The target is a YopX protein domain-containing protein from Paenibacillus, possibly just one domain of it.

Target sequence: MNNEKQEWLKSLKVGDEVSYSTRWRGDVITKIKKITPKGWIKTEDGRTFINGYSKLDNWEGIFLYPVTEELKAKLYYIALFNKVSKTNWNEVELDKIEQIAGILGYIKEAEA

Starting design, a helical minibinder of 77 residues: NIIEKVKEKWDKIKSYAKEIEEYIDDSEPYKEKKKKAEKALETFLKSGGKEEAYDKLQDAFNKFSSFLDDEMEEADQ

Predicted structure:
Amino acid sequence: MNNEKQEWLKSLKVGDEVSYSTRWRGDVITKIKKITPKGWIKTEDGRTFINGYSKLDNWEGIFLYPVTEELKAKLYYIALFNKVSKTNWNEVELDKIEQIAGILGYIKEAEA
Amino acid sequence: NIIEKVKEKWDKIKSYAKEIEEYIDDSEPYKEKKKKAEKALETFLKSGGKEEAYDKLQDAFNKFSSFLDDEMEEADQ
Repeated sequence: MNNEKQEWLKSLKVGDEVSYSTRWRGDVITKIKKITPKGWIKTEDGRTFINGYSKLDNWEGIFLYPVTEELKAKLYYIALFNKVSKTNWNEVELDKIEQIAGILGYIKEAEA
Repeated sequence: NIIEKVKEKWDKIKSYAKEIEEYIDDSEPYKEKKKKAEKALETFLKSGGKEEAYDKLQDAFNKFSSFLDDEMEEADQ
């Protein structure tokens, strides 16, 4: 493990944001709930990490890495996309549908 | 084989629980977490190892194992 990763791990405190990746969920951002006397990091979403690696799922390559602004932007986009994708269009008023259609270019301004 | 690895992981978690059985209360949080892990395992096995069921299983196993870690730490005090 390189020196930079070790320094980052030592800097972590309860409440800090951390991230990891799993096969099904992809990238996950969580917070540190507890750091045990042995230095084990327990996350709010219920995982335990020893020296940055998942205690239970190390064999799957699940390890902690820093939360970056790029990662946050990626997850924000995915969450927003998923929310919009689940729209019940039958409950959306016509004037809202028209606004959305205008933004997406389905309705021409000269014709409206 | 993912099914064999899951069974081995569960065996290790059960061994942890048995190791500290004398020191932990048969509390509602213990019963709840154990039950959720057992049900997630049953669902995963019945599914033939589907990835969505594996994700839920992994979550339940981690939460139960983390609970046992906390109980062991408290028992050491």

The site spans the target's loops around Trp24 and Leu56, strands carrying Lys34, Lys42 and Arg47, and a helical stretch with Trp59 and Glu60. No binding measurements enter this account; every structure and outcome is a prediction.

Each step edits the working design, the best so far, and is compared with it. Edits are dropped unless said to be kept. Residues belong to the binder unless marked as the target's.

Q: What does E51D+E52K+N62Y do to the starting design?

A: It is predicted to be very harmful. In helix 3, Glu51 forms a salt bridge with target Arg23, Glu52 rests on target Trp24, and Asn62 hydrogen-bonds to target Asp57. The variant cannot be placed reliably, though a bulky tyrosine may crowd Asn62's spot beside target Arg47 and Leu56.

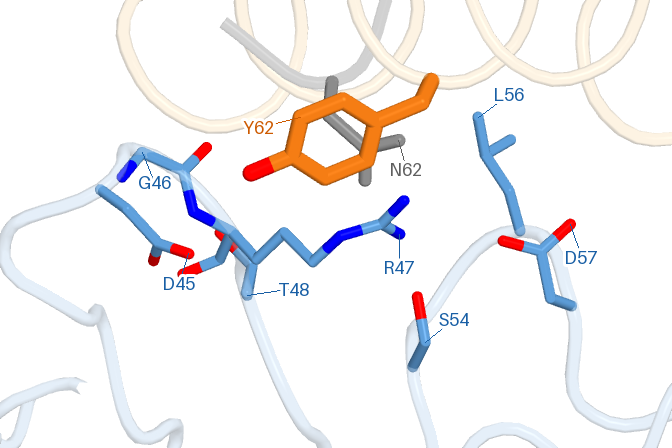
N62Y near target Arg47, Leu56 and Asp57, with the old side chain gray, the new one orange and target residues blue. Only one of the repeated predictions is pictured each time, with dashes for its possible hydrogen bonds; some don't hold up in repeat predictions, and the text doesn't count them.

Q: How does E51Q+Q58S+K63Y fare?

A: It scores far below the working design. Neutral Gln51 loses the salt bridge to target Arg23, and the shorter Ser58 bonds to target Arg47 and Asp57 but no longer Glu60. Tyr63 gains a hydrogen bond to the backbone of target Asp45, apparently too little to compensate.

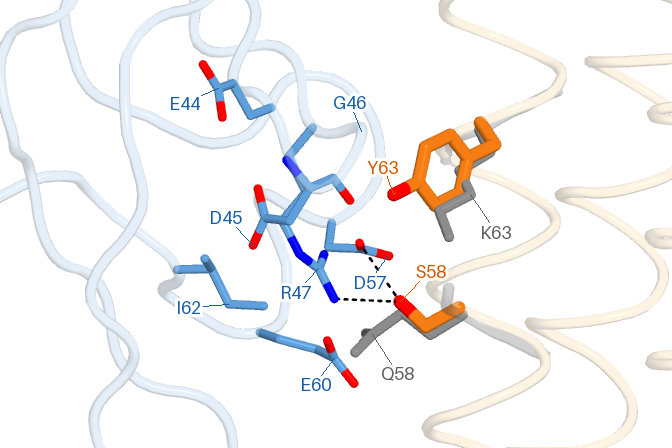
Q58S and K63Y with target Asp45, Gly46, Arg47, Asp57 and Glu60.

Q: What about Y16F+S65R+D69L+E73Q?

A: A much weaker binder is expected. Tyr16 has no steady contact, but Asp69 pairs with target Lys42 and Lys55, and Glu73 with target Lys34. No dependable pose emerges; removing these acids while adding an arginine probably suits the lysine-rich patch poorly.

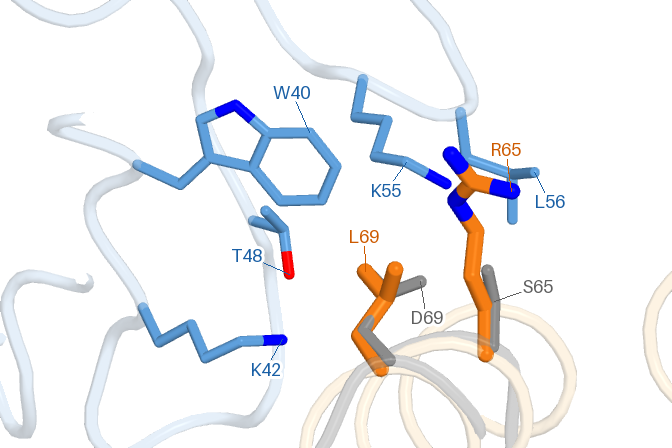
D69L and S65R, overlaid on the earlier pose, near target Trp40, Lys42 and Lys55.

Q: What follows from K9I+Y54K+D55M+Q58R?

A: The set is predicted to be very harmful, and its placement is uncertain. It replaces Lys9 of helix 1, paired with target Asp57; Asp55, paired with target Arg25; and Tyr54 and Gln58, both hydrogen-bonded to target Glu60. Arg58 might also repel target Arg47.

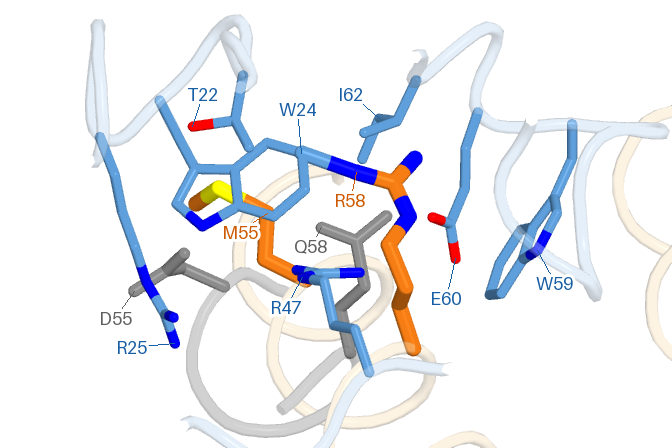
Q58R and D55M with target Trp24, Arg25, Arg47 and Glu60.

Q: How does K56I+N62Q+S65N compare?

A: It scores far lower. Position 56 stays off the interface, Gln62 keeps the bond to target Asp57 and adds one to target Lys55's backbone, and Asn65 leans on target Leu56. Meanwhile Glu52 leaves target Trp24 and Asp55 leaves target Arg25, so the longer side chain at 62 may shift the helix.

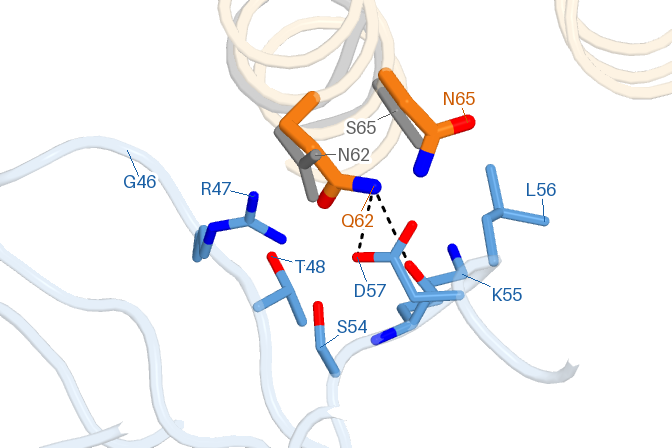
N62Q and S65N near target Arg47, Lys55, Leu56 and Asp57.

Q: What is the effect of I2L+D55G+D69M+E73D?

A: The variant is expected to be a far weaker binder, with no trustworthy pose. Ile2 originally lies against target Trp59. The likelier costs are the lost acids at 55 and 69, which face positive target residues, and glycine's tendency to loosen a helix.

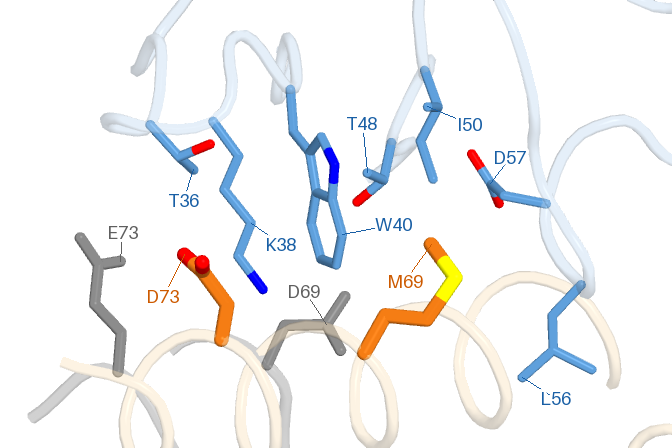
D69M and E73D with target Thr36, Lys38 and Trp40.

Q: And K9I+Y54F+D69T?

A: This scores far below the working design and has no clear docking position. Each edit removes a group used for polar contact: Lys9's amine with target Asp57, Tyr54's hydroxyl with target Glu60, and Asp69's carboxylate with the target lysines. Their costs cannot be separated.

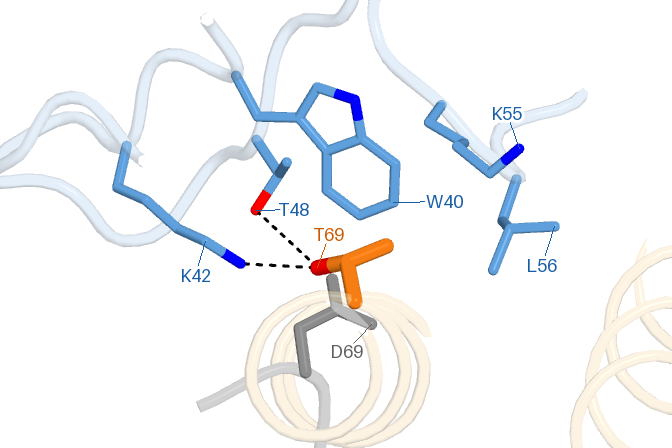
D69T beside target Trp40, Lys42 and Lys55.

Q: What happens with K9L+E51D+Q58M?

A: A stronger binder is expected, and all three edits are kept in the working design. Leu9 gives up the salt bridge to target Asp57 but lies against target Trp59 as well as Leu56. Asp51 preserves the pairing with target Arg23, and Met58 trades hydrogen bonds for close contact with target Asp57. Asp55 loses its salt bridge to target Arg25 and bonds to target Thr22. Nonpolar contact seems to outweigh the polar losses, though no edit is isolated.

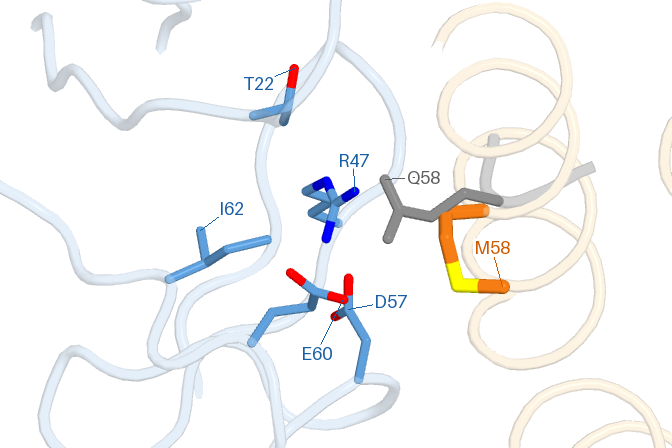
Q58M among target Thr22, Arg47, Asp57 and Glu60.

Q: What does K5R+S15A+E52K+D76N change?

A: It is predicted to be harmless but no better. Arg5 and Lys52 rest on target Trp59 and Trp24 as their predecessors do, and positions 15 and 76 lack steady contacts. Tyr54 loses its bond to target Glu60 without evident cost.

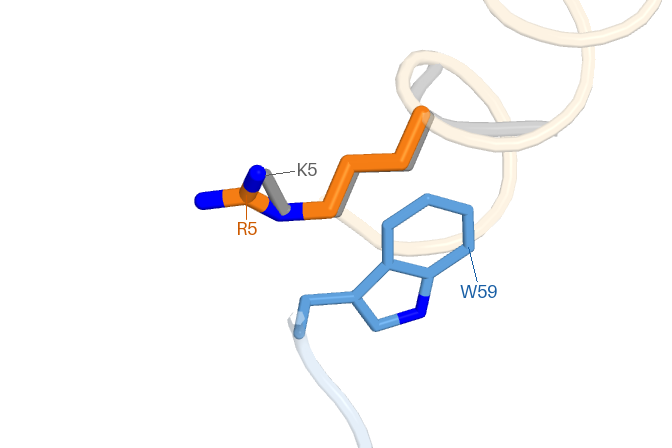
K5R beside target Trp59.

Q: Where does L9I+I13V+D70Y land?

A: It scores below the working design. Ile9 and Val13 still meet target Leu56, but position 9 loses target Trp59. Tyr70 lies along target Lys34 and Lys42 without the salt bridges Asp70 makes, suggesting that a ring cannot replace charge here.

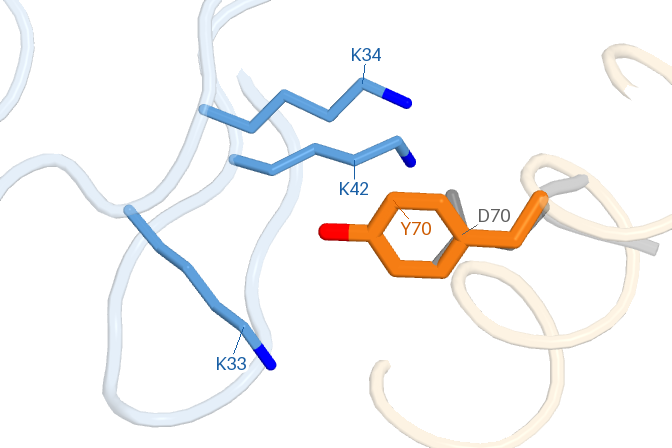
D70Y with target Lys33, Lys34 and Lys42.

Q: How about E52T+D55S+D70T+E73S?

A: These are predicted to be very harmful. Thr52 falls away from target Trp24, and Ser55 bonds to target Trp24 and Arg25 but loses Thr22. Thr70 and Ser73 give up the salt bridges to target Lys34 and Lys42, probably being both too short and uncharged.

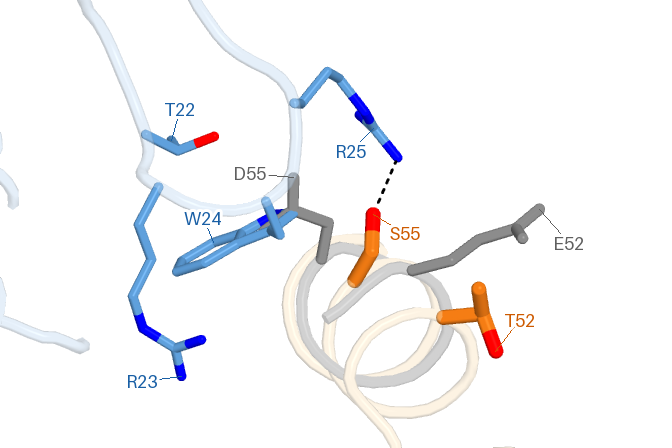
D55S and E52T near target Thr22, Arg23, Trp24 and Arg25.

Q: What comes of L9V+E52K+Y54Q+S65D?

A: It scores above the working design and replaces it, keeping all four edits. Asp65 adds a salt bridge to target Lys55, a plausible source of the gain. Val9 retains target Leu56 but not Trp59, Lys52 stays on target Trp24, and Gln54 keeps only tyrosine's hydrogen bond to target Glu60. Elsewhere, Asp55 pairs with target Arg25 again and Met58 reaches target Leu56.

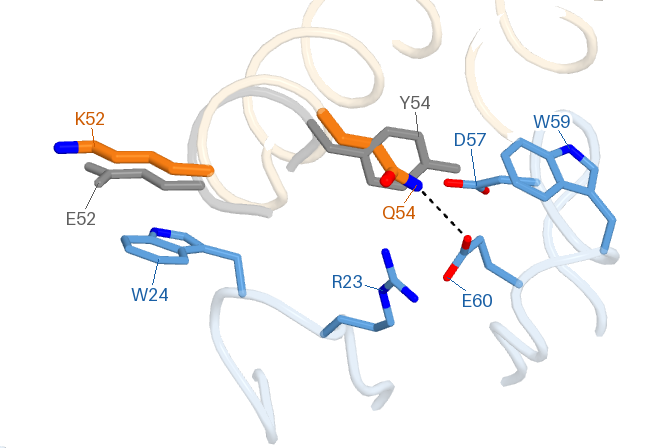
Y54Q and E52K with target Arg23, Trp24, Trp59 and Glu60.

Q: What does V9W+K52L+F61Y bring?

A: A much weaker binder is expected. Trp9 adds contact with target Trp59 and a bond to target Leu56's backbone, Leu52 stays on target Trp24, and residue 61 still only grazes target Leu56. The contacts do not explain the drop; the larger rings might disturb the binder's own fold.

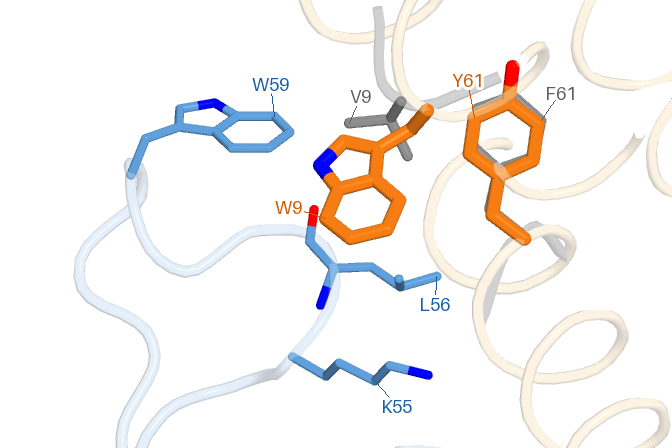
V9W and F61Y near target Lys55, Leu56 and Trp59.

Q: How does P29E+Y30H+K52E turn out?

A: It scores about level with the working design. Positions 29 and 30, in helix 2, have no lasting target contact. Glu52 lies on target Trp24 just as lysine does, so a long side chain seems to matter more there than the sign of its charge.

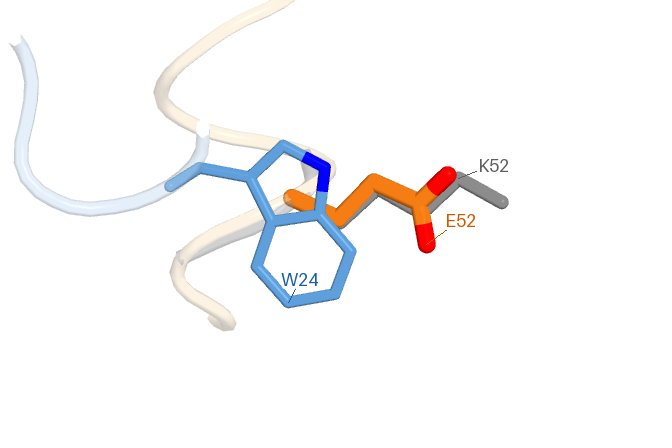
K52E beside target Trp24.

Q: What results from F61V+N62E+K63E+S66V?

A: The combination is predicted to be very harmful, leaving the pose unresolved. Phe61 and Lys63 only brush the target, but Asn62 sits against target Arg47 and Leu56, and Ser66 hydrogen-bonds to target Lys42. Valine lacks that hydroxyl, and the new glutamates may clash in charge with target Asp45 and Asp57.

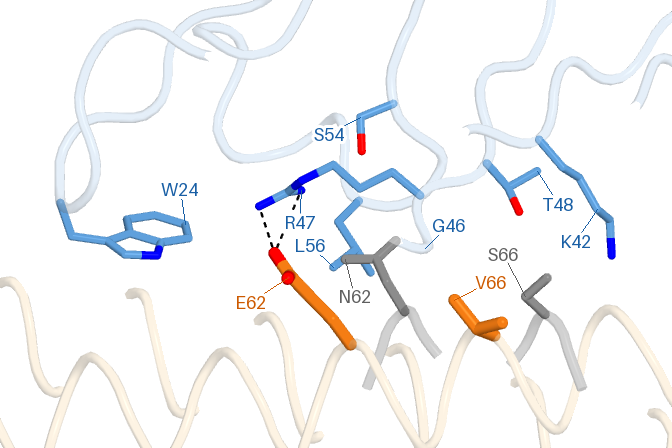
N62E and S66V among target Lys42, Gly46, Arg47 and Leu56.

Q: And I2F+K63Q+D65E?

A: This variant is expected to be a weaker binder. Phe2 extends from target Trp59 to Glu60, Gln63 bonds to the backbone of target Asp45, and Glu65 keeps the salt bridge to target Lys55. Asp55 trades its pairing with target Arg25 for backbone hydrogen bonds, but that alone does not clearly explain the decline.

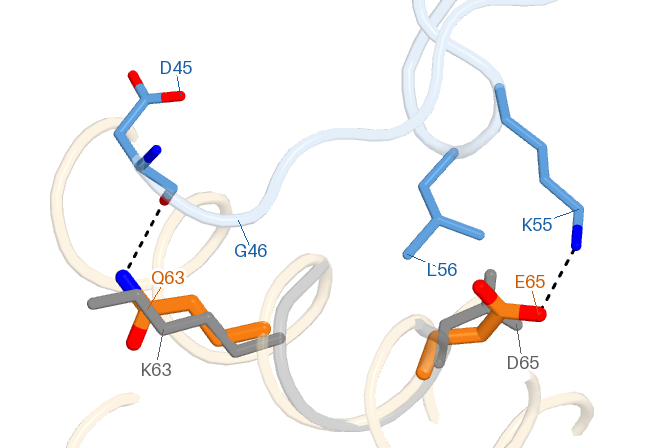
D65E and K63Q with target Asp45, Gly46, Lys55 and Leu56.

Q: What does I13V+D69N+D70R do?

A: It scores far below the working design, with no credible pose. Ile13 only skims target Leu56, whereas Asp69 pairs with target Lys55 and Asp70 with target Lys34 and Lys42. Neutralizing one acid and reversing the other probably turns attraction into repulsion.

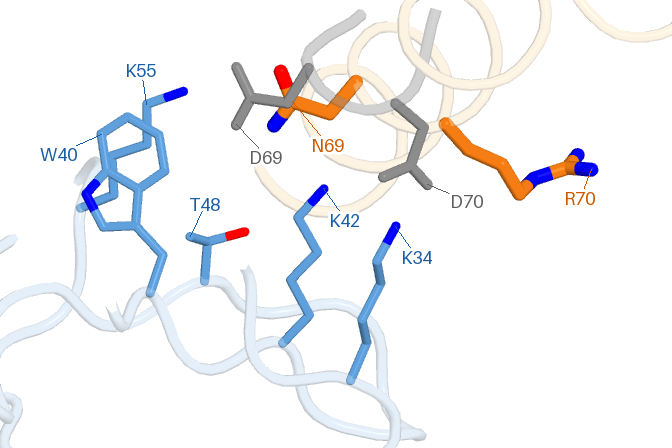
D69N and D70R near target Lys34, Lys42 and Lys55.

The best design overall comes from L9V+E52K+Y54Q+S65D and differs from the start by K9V+E51D+E52K+Y54Q+Q58M+S65D. It scores far above the start, and its interface is predicted with confidence.

Final sequence: NIIEKVKEVWDKIKSYAKEIEEYIDDSEPYKEKKKKAEKALETFLKSGGKDKAQDKLMDAFNKFDSFLDDEMEEADQ

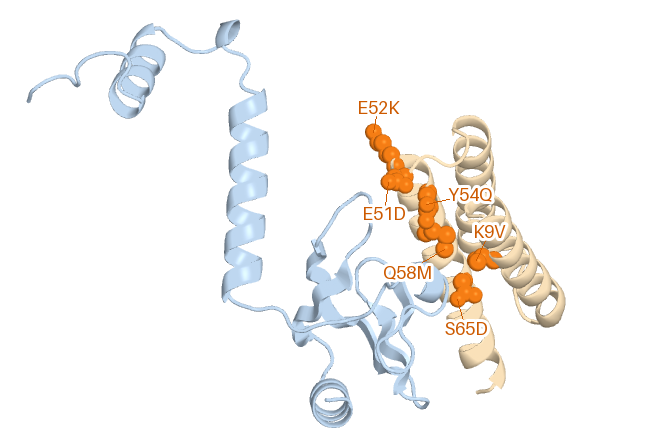
The final complex, with the target pale blue, the binder pale orange and side chains that differ from the start as orange spheres.

The predictions favor an acidic face along helix 3: Asp51 for target Arg23, Asp55 for target Thr22 and Arg25, and Asp65, Asp69, Asp70 and Glu73 for target Lys55, Lys42 and Lys34. Between these, they favor Met58 and Asn62 around target Leu56, Ser66 bonded to target Lys42, and a hydrogen-bonding side chain at 54 for target Glu60. Lysine or glutamate at 52 suits target Trp24. On helix 1, Ile2 and Lys5 cover target Trp59, while valine or leucine at 9 meets target Leu56.

They disfavor removing the acids at 55, 69 or 70, altering Asn62 or Glu73, and placing isoleucine or tryptophan at 9. Every variant with such an edit scores lower, although each also carries other edits, so no single position's cost is established.